The target was a DUF6756 family protein from Ruminococcus sp.: MKISNIINSGEAERAGMRLQIENIIKSCGIDRTRFHEYSKTGYPQVIARFLYTFTDFQKDARTDPVCLEYCFLRFRKEWEKLVIPYDWADMIGRTREYVSGKTDGKVFLILSHGWVYEGFIDEIMQVLGETDNHLSDFYIMSPKYDWLAAYCDDGDAMVLYEKRQV

The starting antibody Fv, numbered sequentially along each chain: VH: QVQLQQSGAELVKPGASVKLSCKASGYIFIYYHMHWVKQRPGQGLEWIGEIYPYNGNTNYNQIFEGKATLTVDKSSTTAYLQLSSLTSEDSAVYYCARGKDYKPAKKYWGQGTSVTVSS VL: DIVMTQSPSSLTVTAGEKVTMTCKSSQSLFLSYNGLNALTWYQQIPGQPPKLLIYWASNRKSGVPDRFTGSGSGTDFTLTISSVQAEDLAVYYCQNNYTDVLTFGVGTKLELK

Computed backbone of the complex, before any changes:
């Protein structure tokens, strides 16, 4: 598993993931003021701050999409609040409840291949419900970087993290 | 929800060929590599190779080059392992397993297909 | 190709004993870009497909009991079962995930007296 192979092998899934989400937005009539792709000039800063905040990666950790597939292994375990075992409908419902309890505003959806979306939780859950399931890892994150809901495909769970306030 | 359903047991004669199938469901077939693994009775696991259904690219263990051919049918989400010029050394259970280059663990495996080569 | 050497080839133990088995690779499995070792452990119960046990050398798959511990780095890796149970009777395989050719070790067979 060479670094170049890791980077190149994700290209098909990366392109297909975005296309799938765009098709869902169109077919479901999702209001783009409520769920949309984040600014591509903003992507690197969101991803970098996500990694710096929630993981033990080095300061200059890569923002390359492939690196997001391993974030689950490096999350700050002392911030873990809850593990929701796999059951797609139950996970969606409990995650929606958690996020609604934290904010009524927009949050980030970060896909493992480096696509960043911003939207309200109801639209995010609608989009995720229309995917083919078994997305690779993905992350729903506070725009203030103080909580995270992370889906780990390898662990078959949604894991909730809250940054401790000092 | 991810399932890999393998074809049934094969009893074949030396010198023949056999084509084993692995039907995938519950995920987007072209996003993941399909791996094949051989296990002779009472023996360990041997990695045969992998195929990337997106573009059909293959990567083989060199000891199986000329013996094994990996193909896919995207429309039926099925991967195939063809074994040629069968000998008694090819008698084994053959597994398919779903993988990715940057997620090395094989979480999803087929149930295995037994191939018996006898005269 | 990376050669994966497992030892011992078999173990016979009593229930409740601590078991340690090793896996050595002919070259380092350490990936500097993410700080992880590309080594996977599988458990195989006779007649069943391999089951993922430990990934990235030390991470238990969800549902794997705490008695299983993977450790090591570079070329030297260890799987430890702190207190063997009857359901742990299996063959344990390590696999190189560092190169394009994903070689297995020959396995360590665990049996109970």
């Amino acid at each position: 598993m060479k670094i170049s192979n890791i980077i190149n092998s994700g290209e098909a899934e990366r392109a297909g993931m975005r296309l799938q989400i765009e098709n869902i937005i169109k077919s479901c009539g999702i209001d783009r003021t409520r769920f949309h792709e984040y600014s591509k000039t903003g992507y690197p800063q969101v991803i970098a701050r996500f990694l710096y905040t929630f993981t033990d990666f080095q300061k200059d950790a890569r923002t390359d999409p492939v690196c997001l597939e391993y974030c689950f292994l490096r999350f700050r375990k002392e911030w873990e609040k809850l593990v929701i075992p796999y059951d797609w409908a139950d996970m969606i419902g409990r995650t929606r409840e958690y996020v609604s309890g934290k904010t009524d505003g927009k949050v980030f959806l970060i896909l493992s291949h480096g696509w960043v979306y911003e939207g309200f939780i109801d639209e995010i859950m609608q989009v995720l419900g229309e995917t083919d399931n078994h997305l690779s890892d993905f992350y729903i994150m506070s725009p203030k970087y103080d909580w995270l809901a992370a889906y780990c495909d390898d662990g078959d769970a949604m894991v909730l993290y809250e940054k401790r306030q000092v | 929800q991810v399932q890999l359903q393998q074809s049934g047991a094969e009893l074949v004669k030396p010198g023949a060929s056999v084509k084993l199938s692995c039907k995938a469901s519950g995920y987007i077939f072209i996003y993941y590599h399909m791996h094949w693994v051989k296990q002779r009775p009472g023996q360990g696991l041997e990695w045969i190779g992998e195929i990337y259904p997106y573009n059909g690219n293959t990567n083989y263990n060199q000891i199986f080059e000329g013996k094994a051919t990996l193909t896919v049918d995207k429309s039926s989400t099925t991967a195939y392992l063809q074994l040629s010029s069968l000998t008694s050394e090819d008698s084994a259970v053959y597994y398919c397993a779903r993988g990715k280059d940057y997620k090395p663990a094989k979480k999803y495996w087929g149930q295995g297909t037994s191939v018996t080569v006898s005269s | 190709d990376i050669v994966m050497t497992q030892s011992p080839s078999s173990l016979t133990v009593t229930a409740g004993e601590k078991v340690t088995m090793t896996c050595k690779s002919s070259q380092s499995l350490f990936l500097s870009y993410n700080g992880l070792n590309a080594l996977t452990w599988y458990q195989q119960i006779p007649g069943q497909p391999p089951k993922l046990l430990i990934y990235w050398a030390s991470n238990r798959k969800s549902g794997v009991p705490d008695r299983f511990t993977g450790s090591g780095s570079g070329t030297d890796f260890t799987l430890t079962i702190s207190s063997v149970q009857a359901e742990d009777l299996a063959v344990y395989y390590c696999q190189n995930n560092y190169t394009d050719v994903l070689t297995f070790g020959v396995g360590t067979k665990l049996e109970l007296k």

All structures and binding outcomes here were predicted by computation, and none were measured.

## Round 1: Heavy 107, light 61

Heavy Lys107Asp with light Lys61Arg was expected to lower affinity. Heavy Lys107 had formed salt bridges with target Asp153 and Asp156, while light Lys61 only grazed that acidic patch. The variant could not be placed reliably on the target, but putting a carboxylate among aspartates plausibly turned attraction into repulsion. The starting design remained the parent sequence.

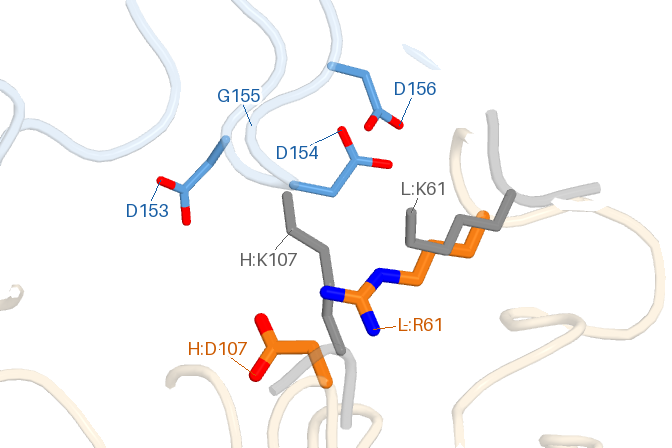
Heavy Lys107Asp and light Lys61Arg near target Asp153 to Asp156, with old side chains gray, new ones orange and target residues blue. The close-ups each come from a single predicted structure, whose polar contacts are dashed; the text counts only contacts that most of the models share.

## Round 2: Heavy 31 and 100, light 55

The binder bearing heavy Tyr31Trp, heavy Lys100Asp and light Tyr55Leu was predicted to stick far worse than the parent sequence. Heavy Tyr31 had rested on target Ala12, Glu13 and Gly16, and light Tyr55 on target Leu73 and Asp154. No dependable structure emerged, though the charge reversal was a likely culprit, since heavy Lys100 had paired with target Glu13.

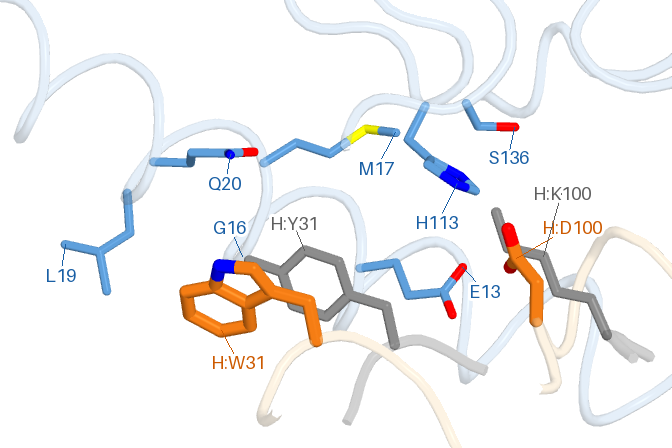
Heavy Tyr31Trp and Lys100Asp near target Glu13, Gly16 and Ser136.

## Round 3: Heavy 107, light 33 and 35

Heavy Lys107Asn, light Tyr33Glu and light Gly35Ala gave a much poorer predicted binder, with an uncertain orientation. Neutral asparagine could not replace the lysine's salt bridges, and glutamate probably suited target Ile3 and Tyr70 less than the ring that had covered them. Light Gly35 had only brushed target Arg74.

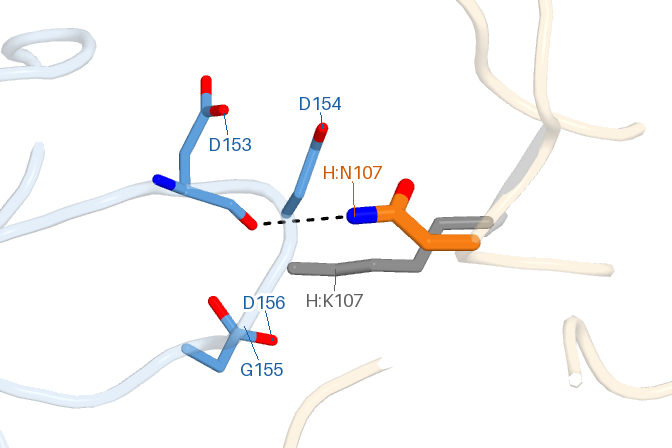
Heavy Lys107Asn beside target Asp153, Asp154 and Asp156.

## Round 4: Heavy 102 and 107, light 100

With heavy Tyr102Arg, heavy Lys107Tyr and light Asp100Trp, computed binding came out weaker. Heavy Tyr102 had nestled among target Ile6, Glu69, Tyr70 and His113, whereas light Asp100 had hardly reached target Lys2. The new contacts were unclear, but removing the charge at heavy 107 may again have contributed.

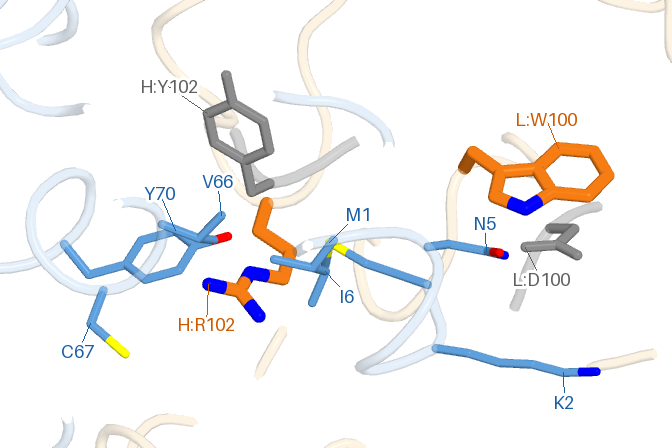
Heavy Tyr102Arg and light Asp100Trp overlaid on the parent's pose, near target Lys2, Ile6 and Tyr70.

## Round 5: Heavy 103, light 97 and 100

Heavy Lys103Ser, light Asn97Thr and light Asp100Ser left the parent sequence the better predicted binder. Both light residues had been marginal contacts, but heavy Lys103 had formed salt bridges with target Glu69, Asp137 and Asp154. A short, neutral serine could not do that, which offered a likely explanation even without a trustworthy model.

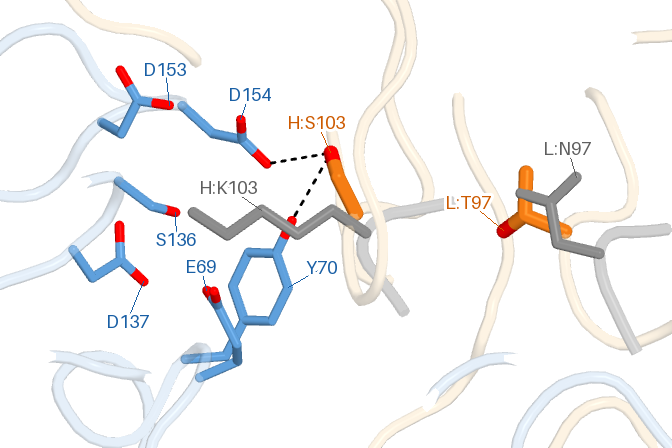
Heavy Lys103Ser and light Asn97Thr with target Glu69, Asp137 and Asp154.

## Round 6: Heavy 31 and 52, light 100

Heavy Tyr31Ser, heavy Tyr52Gln and light Asp100Tyr were expected to reduce affinity. Heavy Tyr31 had lain against the target helix around Ala12 and Glu13, with heavy Tyr52 at its fringe. Losing the rings may have uncovered that surface, although the variant's placement was unresolved.

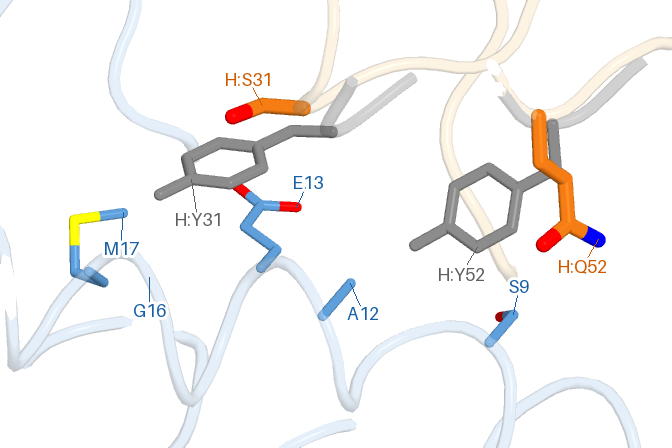
Heavy Tyr31Ser and Tyr52Gln overlaid on the parent's pose, near target Ser9, Ala12 and Glu13.

## Round 7: Heavy 101, light 33

The binder bearing heavy Asp101Tyr and light Tyr33Trp was predicted to stick better than the parent sequence. Where the aspartate had made only glancing contact, heavy Tyr101 packed against target Met1, Asn5, Ile6 and Ser9, and hydrogen bonded to Asn5 and the Lys2 backbone.

Light Trp33 kept the contacts with target Ile3 and Tyr70 and also reached Met1, Ile6 and Val66. The larger side chains seemed to cover this fairly hydrophobic region more fully, though their contributions could not be separated. Both were carried forward.

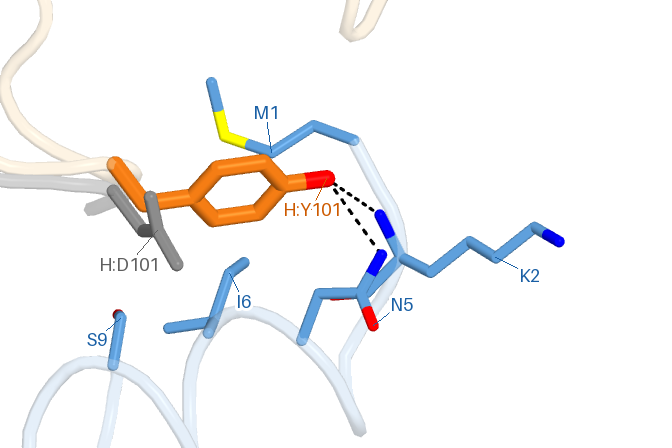
Heavy Asp101Tyr beside target Met1, Lys2, Asn5, Ile6 and Ser9.

## Round 8: Heavy 33 and 102, light 36

Heavy His33Asn, heavy Tyr102Ser and light Leu36Phe made a better predicted binder. Heavy Ser102 gave up the tyrosine's contacts with target His113, but kept its backbone hydrogen bond to Tyr70 and gained a hydrogen bond to Glu69. Heavy Lys100 and Lys103 also formed new bonds with target Glu69, perhaps because the smaller residue let the loop settle.

At light 36, packing shifted from target Tyr70 to Leu73 and Arg74, while heavy 33 lost a faint contact with target Ser9. All three mutations joined the parent sequence.

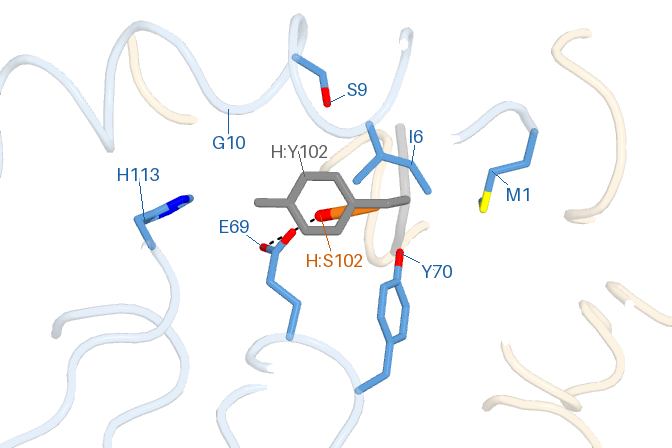
Heavy Tyr102Ser among target Ile6, Glu69, Tyr70 and His113.

## Round 9: Heavy 108, light 33 and 62

With heavy Tyr108Leu, light Trp33Leu and light Ser62Arg, modelled binding came out far weaker. Light Trp33 had spanned target Ile3, Ile6, Val66 and Tyr70, but leucine reached only Val66, suggesting that the patch needed a broad ring. The heavy lysines' new bonds to target Glu69 also disappeared. Light Arg62 engaged target Asp156, which heavy 108 no longer brushed.

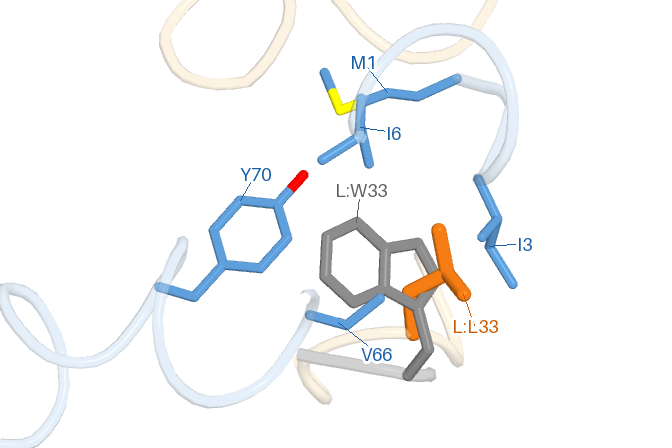
Light Trp33Leu beside target Ile3, Ile6, Val66 and Tyr70.

## Round 10: Heavy 32 and 101

Heavy Tyr32Phe and Tyr101Ile left the parent sequence ahead in predicted binding. Isoleucine still touched target Asn5, Ile6 and Ser9, but lost Met1 and the hydrogen bonds to Lys2 and Asn5. Tyrosine's reach and hydroxyl probably both mattered, although heavy 32 also lost a slight contact with target Asp153.

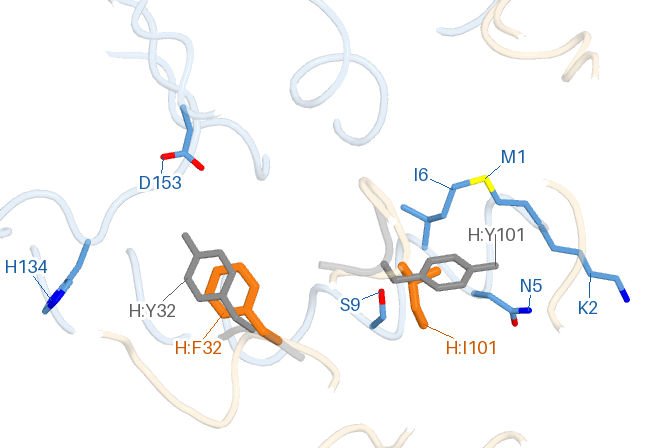
Heavy Tyr101Ile and Tyr32Phe with target Met1, Lys2, Asn5 and Asp153.

## Round 11: Heavy 26 and 104, light 56

Heavy Gly26Pro, heavy Pro104Val and light Trp56His were expected to lower affinity sharply. Light Trp56 had covered target Met1, Tyr70 and Leu73, and heavy Pro104 had also leaned on Met1. Heavy Gly26 had no lasting contact. With no reliable complex to inspect, reduced hydrophobic cover and altered loop shapes were both possible causes.

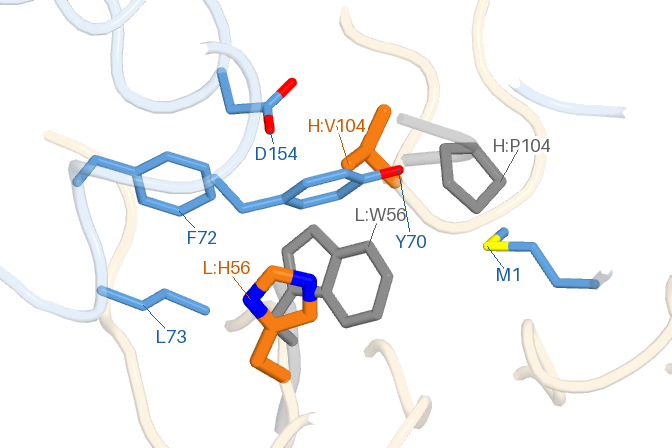
Light Trp56His and heavy Pro104Val overlaid on the parent's pose, near target Met1, Tyr70 and Leu73.

## Round 12: Heavy 102 and 108, light 36

The binder bearing heavy Ser102Gln, heavy Tyr108Arg and light Phe36His was predicted to stick far worse, and its position was uncertain. Glutamine may have crowded the serine's site beside target Glu69, while polar histidine may have suited target Leu73 less than phenylalanine had. Heavy Tyr108 had been peripheral.

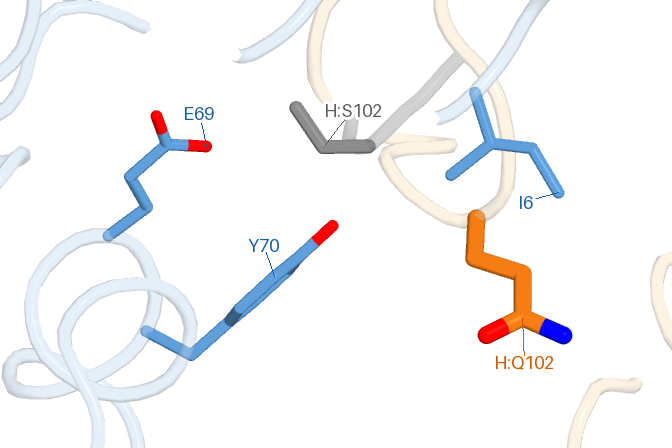
Heavy Ser102Gln beside target Ile6, Glu69 and Tyr70.

## Round 13: Heavy 102, light 33 and 36

Heavy Ser102Tyr, light Trp33Tyr and light Phe36Leu, all reversions, gave a much poorer predicted binder. Heavy Tyr102 hydrogen bonded to target Glu13 instead of Glu69. Light Tyr33 gained a hydrogen bond to target Tyr70 but lost Val66, and light Leu36 retreated from target Leu73 and Arg74. Light Lys61 also lost a salt bridge to target Asp156. Heavy Tyr101 and Asn33 apparently could not sustain the earlier gains by themselves.

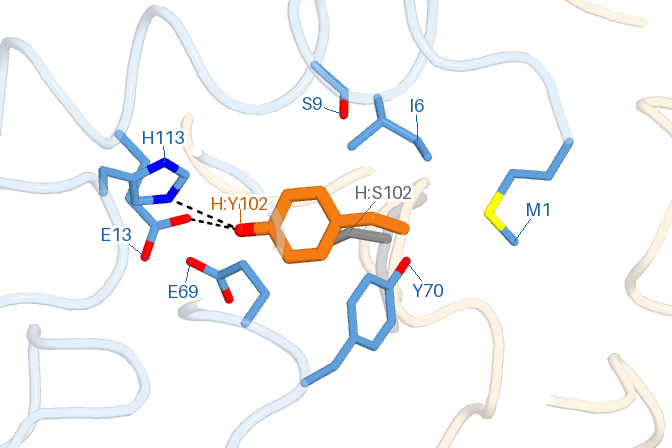
Heavy Ser102Tyr among target Ile6, Glu13, Glu69 and Tyr70.

## Round 14: Heavy 31 and 98, light 36

With heavy Tyr31Leu, heavy Arg98Phe and light Phe36Leu, computed binding came out far weaker. The leucines replaced rings that had rested on target Ala12 and Glu13, and on Leu73 and Arg74. Heavy Arg98 had scarcely touched target Asp153 but may have supported its own loop. The model was too uncertain to single out a cause.

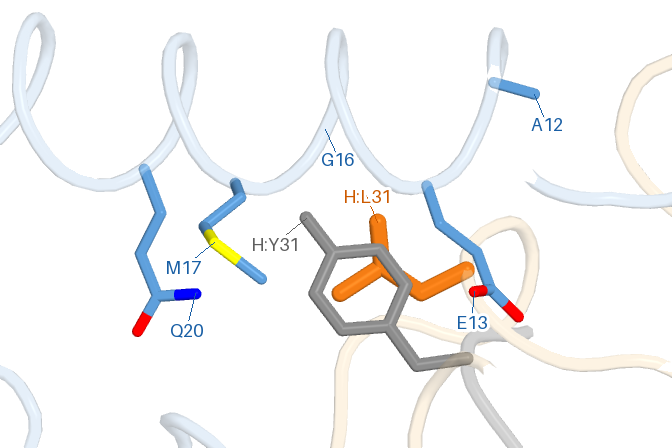
Heavy Tyr31Leu beside target Ala12, Glu13 and Gly16.

## Round 15: Heavy 54 and 102, light 55

Heavy Tyr54Glu, heavy Ser102Trp and light Tyr55His left the parent sequence much the better predicted binder. Heavy Tyr54 had contacted target Ala12, and light Tyr55 had by now shifted to target Phe72. No convincing arrangement emerged, but tryptophan was plausibly too bulky for the serine's site, and glutamate unwelcome near target Glu13.

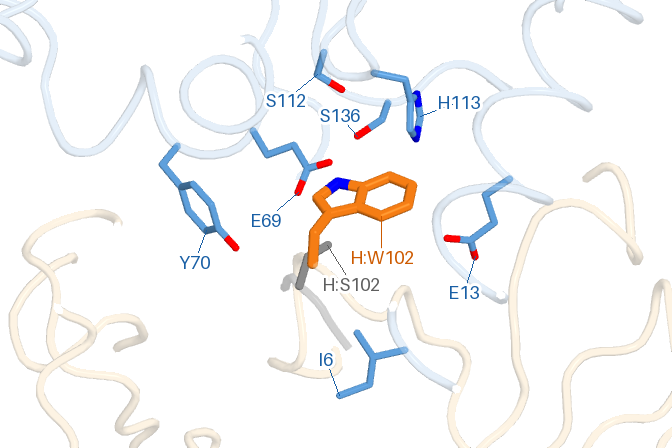
Heavy Ser102Trp among target Glu13, Glu69, Tyr70 and His113.

## Round 16: Heavy 54, light 34 and 55

Heavy Tyr54Leu, light Asn34Gly and light Tyr55Ser were expected to raise affinity. Heavy Leu54 still touched target Ala12, light Gly34 kept the backbone hydrogen bond to target Arg74, and light Ser55 let go of target Phe72, so these contacts did not explain the gain.

The benefit may have been indirect. Light Asn59 now met target Phe72 and hydrogen bonded to Asp153, which also gained a salt bridge from light Lys61. Meanwhile, heavy Tyr52 lost target Ser9, and heavy Lys100 lost target Glu69. All three mutations were kept.

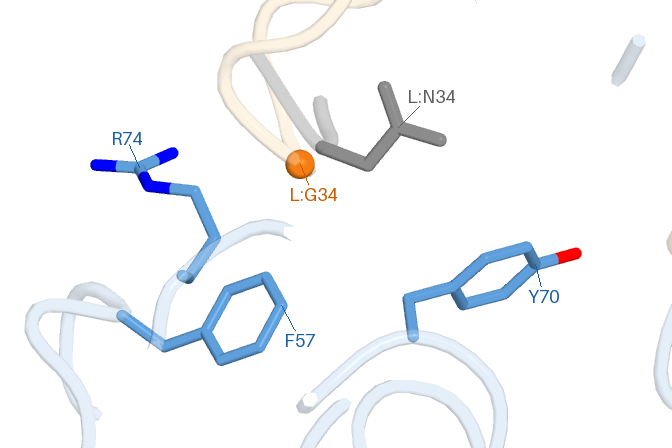
Light Asn34Gly near target Phe57, Tyr70 and Arg74.

## What the target wanted

The best design combined the mutations of rounds 7, 8 and 16, and was predicted to bind far better than the start: VH: QVQLQQSGAELVKPGASVKLSCKASGYIFIYYNMHWVKQRPGQGLEWIGEIYPLNGNTNYNQIFEGKATLTVDKSSTTAYLQLSSLTSEDSAVYYCARGKYSKPAKKYWGQGTSVTVSS VL: DIVMTQSPSSLTVTAGEKVTMTCKSSQSLFLSWGGFNALTWYQQIPGQPPKLLISWASNRKSGVPDRFTGSGSGTDFTLTISSVQAEDLAVYYCQNNYTDVLTFGVGTKLELK

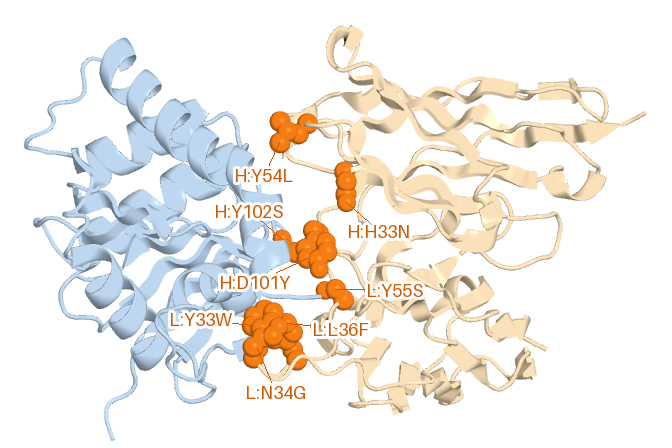
The final complex, with the target pale blue, the binder pale orange and mutated side chains as orange spheres.

The predictions favored aromatic cover over the target's N-terminus and its Val66 to Leu73 stretch, supplied by heavy Tyr101 and light Trp33, Phe36 and Trp56, with heavy Pro104 against target Met1. They also favored keeping heavy Tyr31 on target Ala12 and Glu13, and a small hydrogen-bonding serine at heavy 102. Lysines at heavy 100, 103 and 107 and light 61 matched the target's acidic Glu13, Asp137, Asp153, Asp154 and Asp156. Smaller residues were accepted together at heavy 54 and light 34 and 55.

Because mutations always came in groups, these preferences remained inferences. The predictions argued against neutralizing or reversing the heavy lysines, shrinking the central aromatic residues, or putting bulk back at heavy 102.